# Reading an antibody interface on a STAS domain

The surface this antibody covers runs from the target's N-terminal loop, across neighbouring strands and their adjoining loops, to a helical edge. It mixes small hydrophobic patches with polar and acidic side chains. The target is a STAS domain-containing protein from Rhodobacterales, and the binder is an Fv, a pair of heavy and light variable domains.

Target sequence: MTEPLVLQPKLDLPAAAPLAEALRGRLDGDVVLDGSQVTQIGALCLQVLLSAATSLRSKGHAMSLTNLSDKVVEQLAQMGFSPETLAEGRG

Starting design: VH: QVELVQSGAEVKKPGESLKISCKGSGYNFAGFKFGWVRQAPGKGLEWMGIILLAPSFIRYSPSFQGQVTISADKSISTAYLQWSSLKASDTAMYYCATSRVYGPAFRYWGQGTLVTVSS VL: DIALTQPASVSGSPGQSITISCTGTSSDIGGYNFVSWYQQHPGKAPKLMIYDVSDRPSGVSNRFSGSKSGNTASLTISGLQAEDEADYYCSSKANSGYTYVFGGGTKLTVL

Folding the sequences together gives this model.
Amino acid sequence: MTEPLVLQPKLDLPAAAPLAEALRGRLDGDVVLDGSQVTQIGALCLQVLLSAATSLRSKGHAMSLTNLSDKVVEQLAQMGFSPETLAEGRG
Amino acid sequence: QVELVQSGAEVKKPGESLKISCKGSGYNFAGFKFGWVRQAPGKGLEWMGIILLAPSFIRYSPSFQGQVTISADKSISTAYLQWSSLKASDTAMYYCATSRVYGPAFRYWGQGTLVTVSS
Amino acid sequence: DIALTQPASVSGSPGQSITISCTGTSSDIGGYNFVSWYQQHPGKAPKLMIYDVSDRPSGVSNRFSGSKSGNTASLTISGLQAEDEADYYCSSKANSGYTYVFGGGTKLTVL
């Protein structure tokens, strides 16, 4: 699965279920996430991403977060993550 | 300290094949992306395409799709640019560039490989 | 095939400020906040000066600043110095995921 999943601009509460569904169909291969439109990430969407990354790693697959602005990277840092640790499924 | 070292200059004839390389050192490049940029003599910069080492993922600029092959060997942190049949119009300086995959800019650049194609 | 439009040349005197424009479309500069500026001296590889519209890499002077409005990005160099004489290229993320485009380049001359 090499086509990127384009993330919605606001990864808030209402985005969590659609995000989880989109990821569920991709767990059998590597996942590339395109964060170019993201402006914020809420805690529930963060947990959805973390759960998917953990599942992928357990299956020997990789997840990569790409095209994140420094502002979004700072949001992750305030929640205790770097793009790398989130992508690896490690908290 | 991230460093990119490109293969040496090439002088070729039309119709010949060529593969040039860009080797990264100083870091684990699994979380990096590599891009290739062309600069014809006296001209501007043109993006050719990018490759991620993990997961493996390649995208070409539309102008270069089908014209070159981008590849990599992540075990030696090396990206490649390859032509099956060179043309005189391929005469240019070719730069590789790299950065972390999560950022869109390219922070580190190789020294360039000059390719001259003439009969 | 989509190129960003830059003036071919700009000039200024030491100590002055100059601005280089970079105009694209809603499919690149207007649609993303991922504009970069690269400096290239003759015979040298490009050097990243600005990324994410206005951010500076470590080691780049605060005389360099970036901004955008709509489909136009700008690089401003204040306190112009002789070593700033170079070619400057803007670049932006474009549509279709991982495609990028350059501007045509601007030659800055310091008089």
């Amino acid at each position: 699965m090499t086509e990127p999943l384009v993330l919605q601009p606001k990864l808030d509460l209402p985005a969590a279920a659609p995000l989880a569904e989109a990821l569920r169909g991709r767990l059998d291969g590597d996942v590339v996430l395109d964060g170019s439109q993201v402006t914020q990430i809420g805690a529930l969407c963060l947990q959805v991403l973390l759960s998917a990354a953990t599942s992928l790693r357990s299956k020997g697959h990789a997840m990569s977060l790409t095209n994140l602005s420094d502002k979004v990277v700072e949001q992750l840092a305030q929640m205790g993550f770097s793009p790398e640790t989130l992508a690896e499924g490690r908290g | 300290q991230v460093e990119l070292v490109q293969s040496g200059a090439e002088v070729k004839k039309p119709g010949e094949s060529l593969k040039i390389s860009c080797k990264g050192s100083g870091y684990n490049f699994a979380g990096f992306k590599f891009g290739w940029v062309r600069q014809a003599p006296g001209k501007g910069l043109e993006w050719m395409g990018i490759i991620l080492l993990a997961p493996s993922f390649i995208r070409y600029s539309p102008s270069f799709q089908g014209q070159v092959t981008i590849s990599a060997d992540k075990s030696i942190s090396t990206a490649y640019l390859q032509w099956s049949s060179l043309k005189a119009s391929d005469t240019a300086m070719y730069y590789c560039a790299t950065s972390r995959v999560y950022g869109p800019a390219f922070r580190y650049w190789g020294q360039g490989t000059l390719v001259t194609v003439s009969s | 095939d989509i190129a960003l439009t830059q003036p071919a040349s700009v000039s200024g005197s030491p100590g002055q400020s100059i601005t280089i424009s970079c105009t694209g479309t809603s499919s690149d500069i207007g649609g993303y906040n991922f504009v970069s500026w690269y400096q290239q001296h003759p015979g040298k590889a490009p050097k990243l000066m600005i990324y994410d519209v206005s951010d500076r890499p470590s080691g780049v002077s605060n005389r360099f600043s970036g901004s955008k409005s709509g489909n136009t990005a700008s690089l401003t160099i204040s306190g112009l110095q002789a070593e700033d004489e170079a070619d400057y290229y803007c670049s932006s993320k474009a549509n279709s995921g991982y495609t990028y485009v350059f501007g045509g380049g601007t030659k800055l001359t310091v008089l």

All structures and binding changes described here are computational predictions rather than experimental observations. Residues are numbered sequentially along each chain, not by an antibody scheme. Each variant is built on and compared with the working design, the best one so far.

## 1. Heavy 59 and 101

What happens on changing heavy Arg59 to Lys and heavy Val101 to Pro?

Result: The variant ranks worse. In CDR-H2, Arg59 forms a salt bridge with target Glu3, while Val101 in CDR-H3 only grazes target residues 64 to 67. Lysine's shorter reach or proline's backbone constraint could be responsible, but the variant has no reliable pose to check.

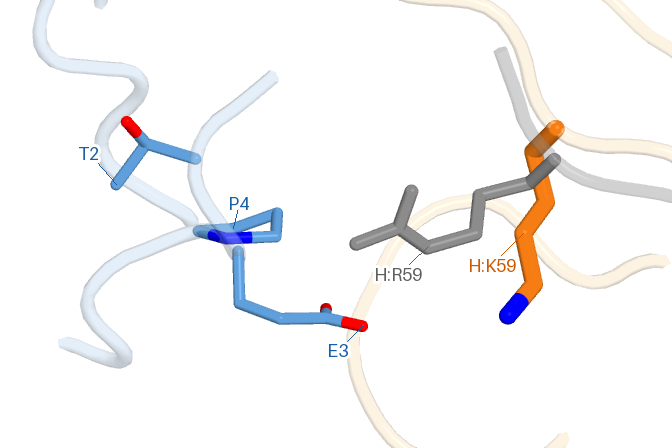
Heavy Arg59 to Lys near target Glu3, with the old side chain gray, the new one orange and target residues blue. Here and below, any dashes link polar atoms that lie close in one sampled model; the discussion ignores those that don't recur across predictions.

## 2. Heavy 55 and light 34

How does the design respond to heavy Pro55 to Glu with light Phe34 to Tyr?

Result: Predicted affinity falls. Pro55, in CDR-H2, rests against target Asp30, Val32, Ala62 and Ser64; Phe34, in CDR-L1, meets target Ser36, Leu68 and Ser69. Glutamate might repel target Asp30, though the new geometry is uncertain and either edit could contribute.

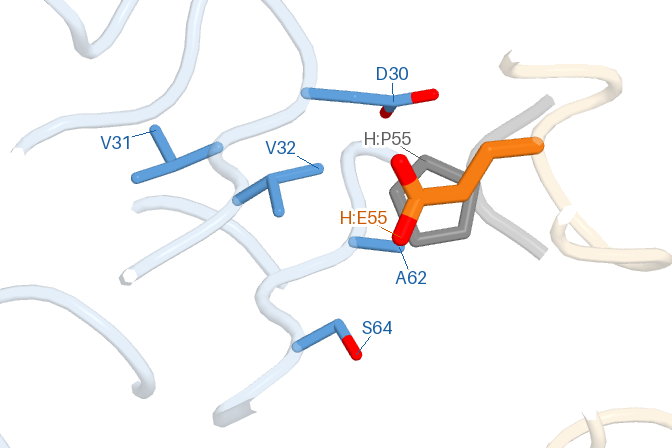
Heavy Pro55 to Glu, overlaid on the working design's pose near target Asp30 and Val32.

## 3. Light 34

What does light Phe34 to Thr do alone?

Result: It underperforms in silico. Its contacts cannot be assigned with confidence, but threonine is probably too small to replace the ring against target Ser36, Leu68 and Ser69.

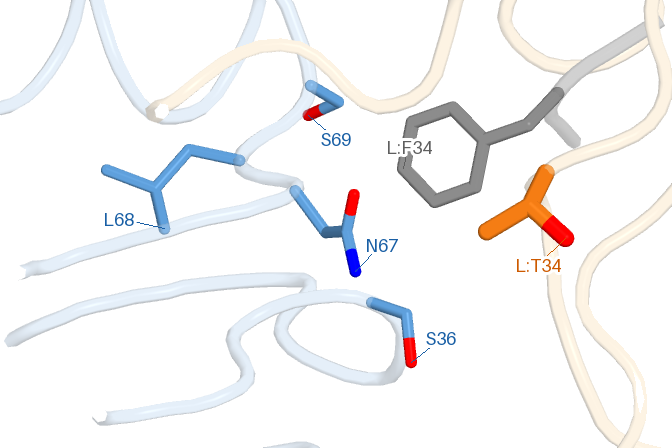
Light Phe34 to Thr beside target Ser36, Leu68 and Ser69.

## 4. Heavy 55

Does heavy Pro55 to Arg help or hurt?

Result: This variant is expected to be a weaker binder. Although target Asp30 offers an opposite charge, no dependable pose emerges. Arginine may be too bulky for proline's place against target Val32 and Ala62.

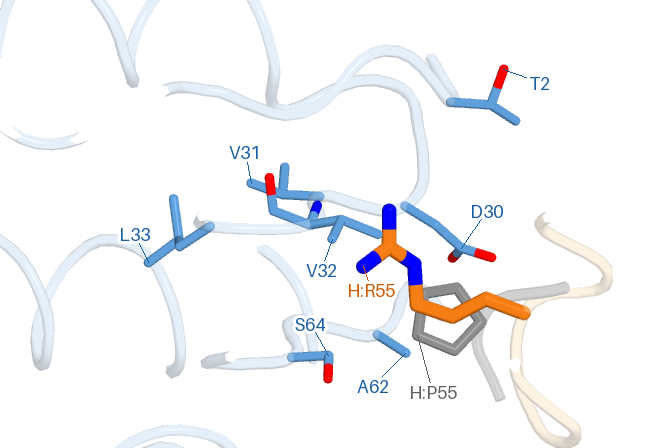
Heavy Pro55 to Arg, overlaid on the working design's pose near target Asp30, Val32 and Ala62.

## 5. Heavy 55 and 102

What follows from pairing heavy Pro55 to Tyr with heavy Tyr102 to Phe?

Result: The pair is predicted to diminish binding. Tyr102, in CDR-H3, makes backbone-to-backbone hydrogen bonds with target Asn67 and Leu68 and lies against target Val73, Pro83 and Glu84. With the new arrangement unresolved, either the missing hydroxyl or a large ring at heavy 55 could be at fault.

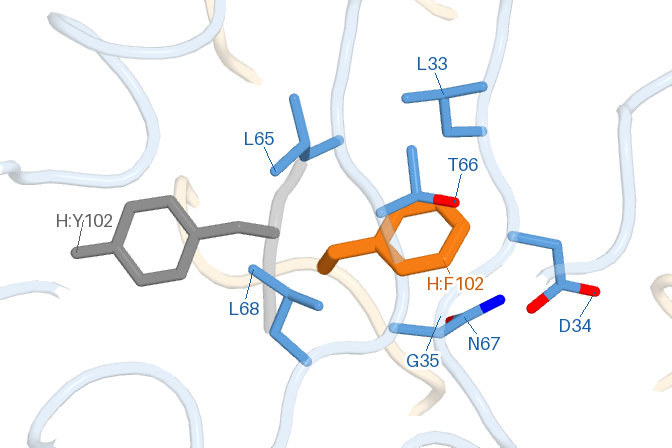
Heavy Tyr102 to Phe, overlaid on the working design's pose near target Asn67 and Leu68.

## 6. Heavy 102 and light 52

How do heavy Tyr102 to Lys and light Asp52 to Lys fare together?

Result: They rank worse. Asp52, in CDR-L2, sits near the like charge of target Asp70 but also hydrogen-bonds to its backbone. Reversing the charge may sacrifice that bond, while the heavy edit removes an aromatic ring. The modelled complex is too uncertain to confirm either cause.

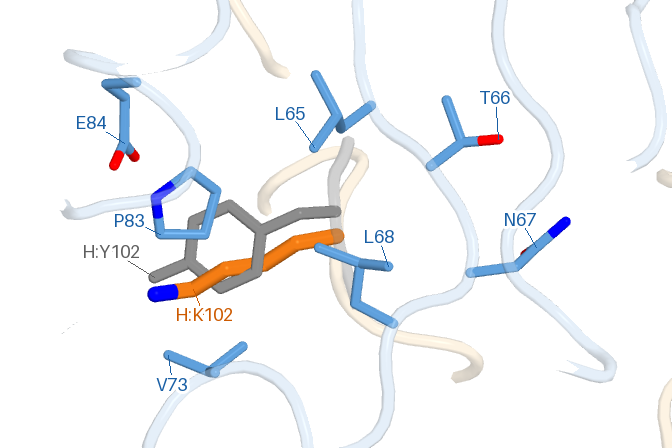
Heavy Tyr102 to Lys, overlaid on the working design's pose near target Val73, Pro83 and Glu84.

## 7. Heavy 55 and 102

What if heavy Pro55 to Leu accompanies heavy Tyr102 to Phe?

Result: Predicted affinity falls. Leucine could in principle suit proline's neighbour, target Val32, but the binder cannot be placed reliably. Phe102 is shared with variant 5 and never tested alone, so its part stays unclear.

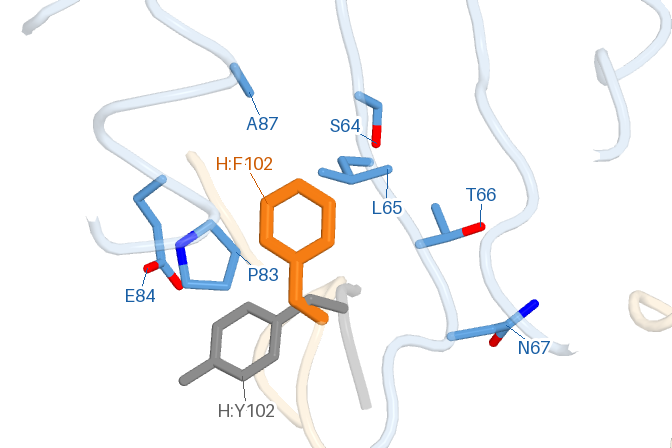
Heavy Tyr102 to Phe near target Asn67, Pro83 and Glu84.

## 8. Heavy 52

What is the effect of heavy Leu52 to Arg?

Result: The edit underperforms in silico. Leu52, in CDR-H2, only brushes target Ser64 and Thr66. A long, charged side chain may be hard to accommodate there, although no trustworthy structure shows this.

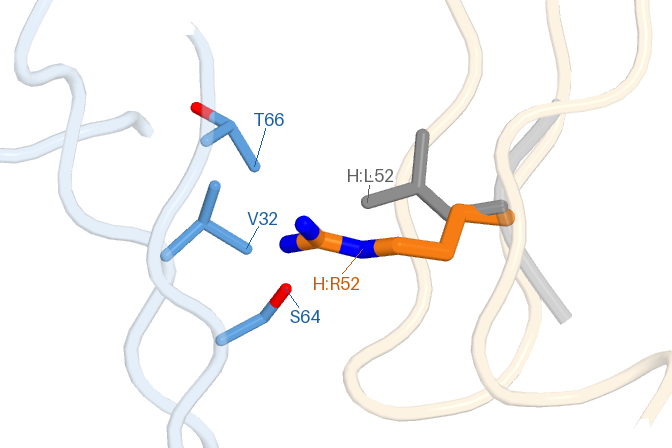
Heavy Leu52 to Arg, overlaid on the working design's pose near target Val32, Ser64 and Thr66.

## 9. Heavy 102 and light 98

Where do heavy Tyr102 to Leu and light Tyr98 to Met leave the design?

Result: It is expected to be a weaker binder. Tyr98, in CDR-L3, touches target Pro4 and Val32 and hydrogen-bonds to target Thr66. Methionine is a poor hydrogen-bond partner, and leucine lacks heavy Tyr102's broad ring. Either could matter; the new contacts are undetermined.

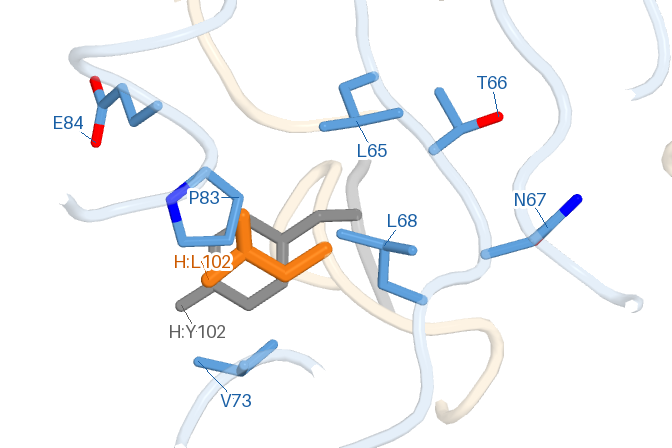
Heavy Tyr102 to Leu near target Val73, Pro83 and Glu84.

## 10. Light 93

Which way does light Lys93 to Asp move the ranking?

Result: The variant ranks worse. Lys93, in CDR-L3, leans on target Ser36 and Asn67. Aspartate may be too short to do so, or its charge may be unwelcome, but there is no credible pose to judge from.

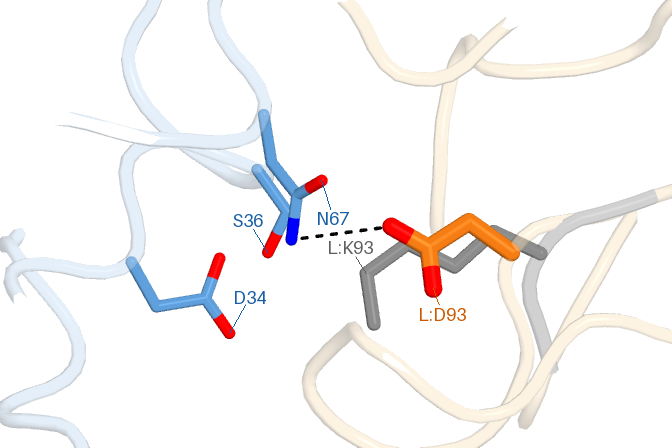
Light Lys93 to Asp near target Asp34, Ser36 and Asn67.

## 11. Heavy 55 and light 93

What happens with heavy Pro55 to Thr and light Lys93 to Leu?

Result: Predicted affinity rises sharply, and both edits enter the working design. Thr55 keeps proline's contacts, reaches target Met63 and hydrogen-bonds to target Ser64. Leu93 stays against target Asn67 but leaves target Ser36. A compact hydroxyl-bearing residue plausibly suits the partly polar strand, and leucine may avoid burying a charge. Neither edit can be credited alone.

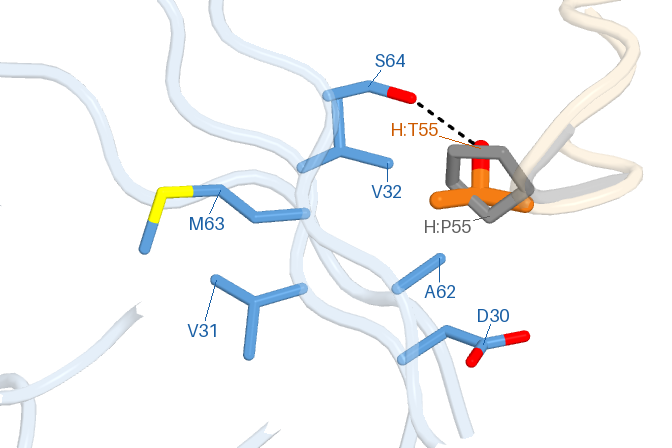
Heavy Pro55 to Thr beside target Val32, Met63 and Ser64.

## 12. Heavy 52

How does heavy Leu52 to Asp fare on this background?

Result: It is predicted to diminish binding. Leu52 now rests on target Val32. Aspartate instead hydrogen-bonds to target Ser64, while heavy Thr55 loses its own bond to that serine and its contact with target Met63. The new bond seems to come at a neighbour's expense.

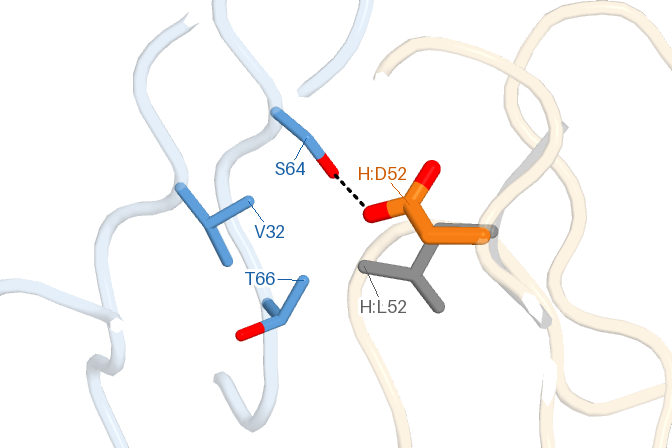
Heavy Leu52 to Asp near target Val32, Ser64 and Thr66.

## 13. Heavy 101

What comes of changing heavy Val101 to Ile?

Result: The variant underperforms in silico. Both side chains merely skim target residues 64 to 67, so the contacts do not explain the difference.

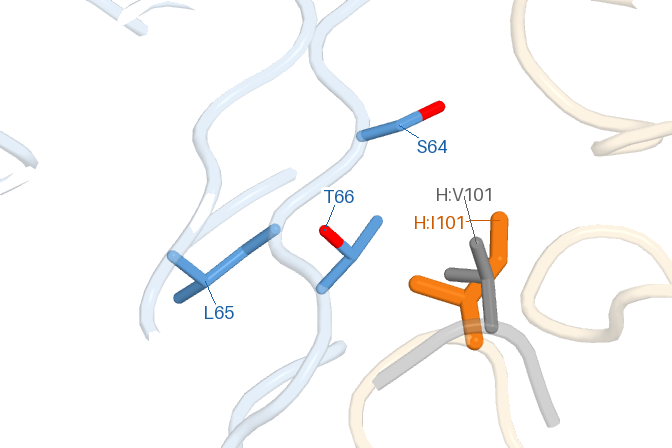
Heavy Val101 to Ile beside target Ser64, Leu65 and Thr66.

## 14. Light 34

Does light Phe34 to Trp help or hurt?

Result: Predicted affinity falls steeply. Tryptophan gains a hydrogen bond to the backbone of target Ser36 but gives up phenylalanine's current contacts with target Asn67 and Leu68. Light Gly31, Tyr32 and Leu93 also lose contacts, suggesting that the larger ring displaces its neighbours.

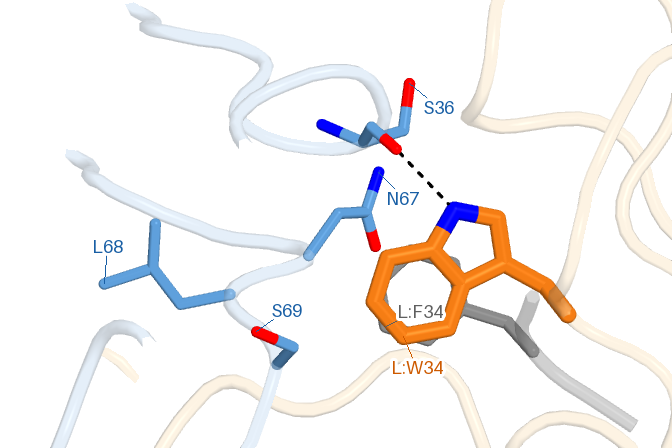
Light Phe34 to Trp among target Ser36, Asn67, Leu68 and Ser69.

## 15. Light 34 and 96

What about light Phe34 to Tyr with light Ser96 to Tyr?

Result: The pair ranks worse. Tyr34 trades packing against target Asn67 for hydrogen bonds to the backbone of target Asn67 and Ser69. Light 96, in CDR-L3, hardly reaches target Asp34 either way. Heavy Tyr102 gains a backbone bond to target Leu65, while light Gly31 loses its bond to target Gln37. These mixed changes offer no clear cause.

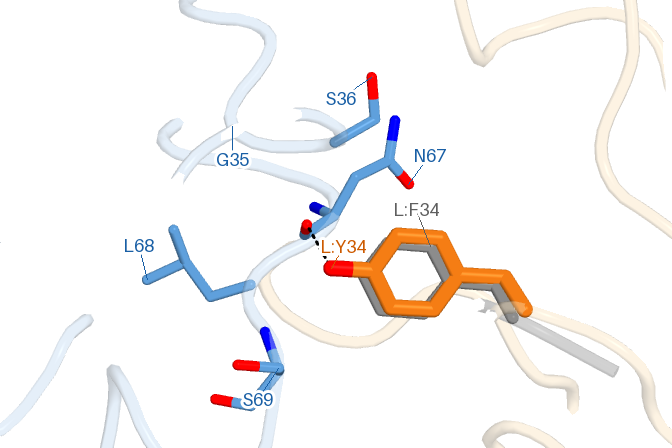
Light Phe34 to Tyr near target Ser36, Asn67 and Ser69.

## 16. Light 98

What is the effect of light Tyr98 to Gln?

Result: The edit is predicted to boost binding and is carried forward. Glutamine keeps the contact with target Pro4 and the hydrogen bond to target Thr66, while shedding packing against target Val32, Asp34 and Thr66. A slimmer polar side chain apparently suits this spot better than a ring.

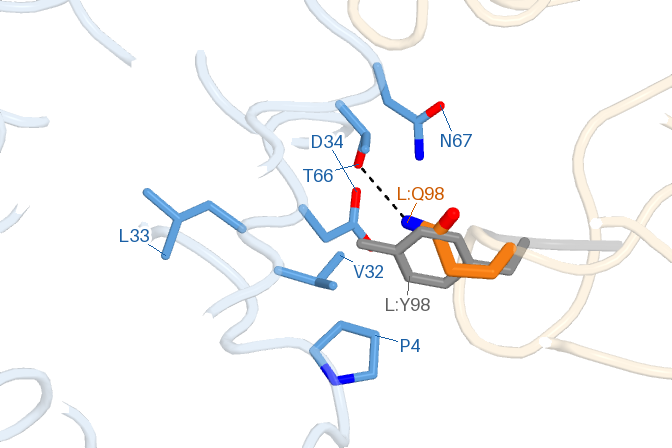
Light Tyr98 to Gln near target Pro4, Val32 and Thr66.

## 17. Light 31 and 51

How do light Gly31 to Asn and light Tyr51 to Met fare together?

Result: They rank far worse. In CDR-L1, Gly31's backbone hydrogen-bonds to target Gln37, while framework Tyr51 just grazes target Asp70. Neither replacement holds a steady contact. Light Gly97 also loses its bond to target Asn67, and light Gln98 lets go of target Pro4 and Thr66, suggesting that the disturbance spreads into CDR-L3.

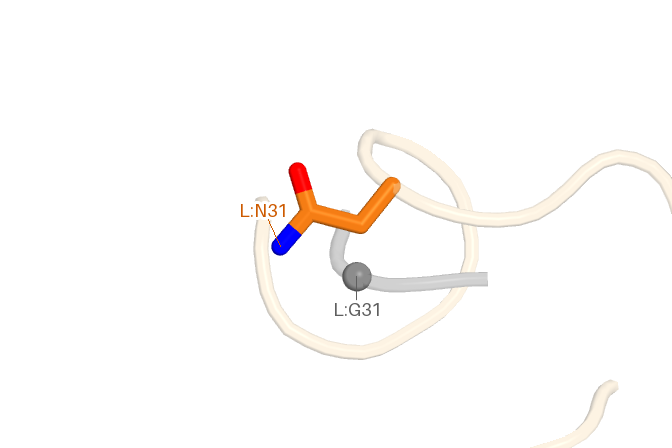
Light Gly31 to Asn, with no target residue close enough to draw.

## 18. Heavy 103 and 105

What follows from heavy Gly103 to Arg with heavy Ala105 to Asn?

Result: The variant outperforms the working design in silico, and both edits are kept. Neither original CDR-H3 residue contacts the target steadily. Arg103 forms a salt bridge with target Asp70, Asn105 finds no lasting target partner, and light Gly31 loses its bond to target Gln37. The bridge is a plausible contributor, but the edits are not tested separately.

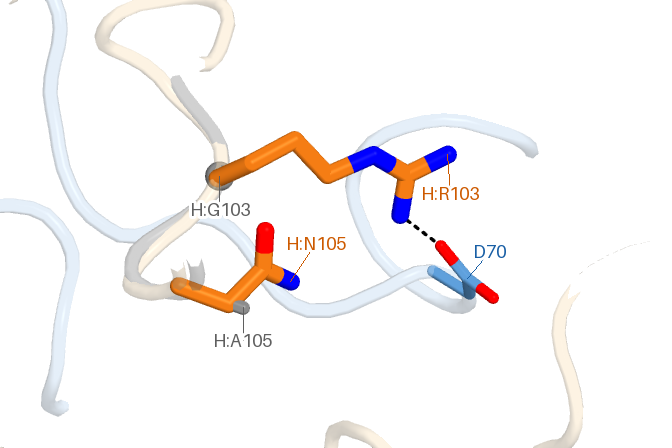
Heavy Gly103 to Arg and Ala105 to Asn, shown with target Asp70.

## What this target wants

Variant 18 is the overall best and ranks far better than the start. It carries heavy Thr55, Arg103 and Asn105 with light Leu93 and Gln98.

Final design: VH: QVELVQSGAEVKKPGESLKISCKGSGYNFAGFKFGWVRQAPGKGLEWMGIILLATSFIRYSPSFQGQVTISADKSISTAYLQWSSLKASDTAMYYCATSRVYRPNFRYWGQGTLVTVSS VL: DIALTQPASVSGSPGQSITISCTGTSSDIGGYNFVSWYQQHPGKAPKLMIYDVSDRPSGVSNRFSGSKSGNTASLTISGLQAEDEADYYCSSLANSGQTYVFGGGTKLTVL

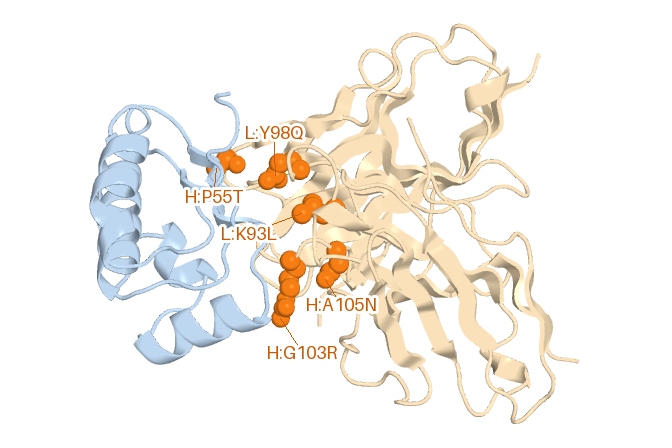
The final complex, with the target pale blue, the binder pale orange and side chains that differ from the start as orange spheres.

Over the target's strands and N-terminus, the predictions favor hydrophobic heavy Leu52 and Phe57 beside a compact hydrogen-bonding residue at heavy 55. Along target residues 66 to 69, they favor heavy Tyr102 with its backbone pairing, phenylalanine at light 34 and a slim polar side chain at light 98. Uncharged light Leu93 belongs here too, though its support is shared with heavy Thr55. In the preferred design, heavy Arg59, Arg100 and Arg103 pair with acidic target Glu3, Glu84 and Asp70, respectively.

The predictions disfavor charge at heavy 52, arginine at heavy 55, isoleucine at heavy 101, aspartate at light 93, and a much smaller or larger residue at light 34. Replacing heavy Tyr102, light Gly31 or light Tyr51 also looks risky, on evidence from paired edits only. An added hydrogen bond is best judged alongside the contacts it displaces.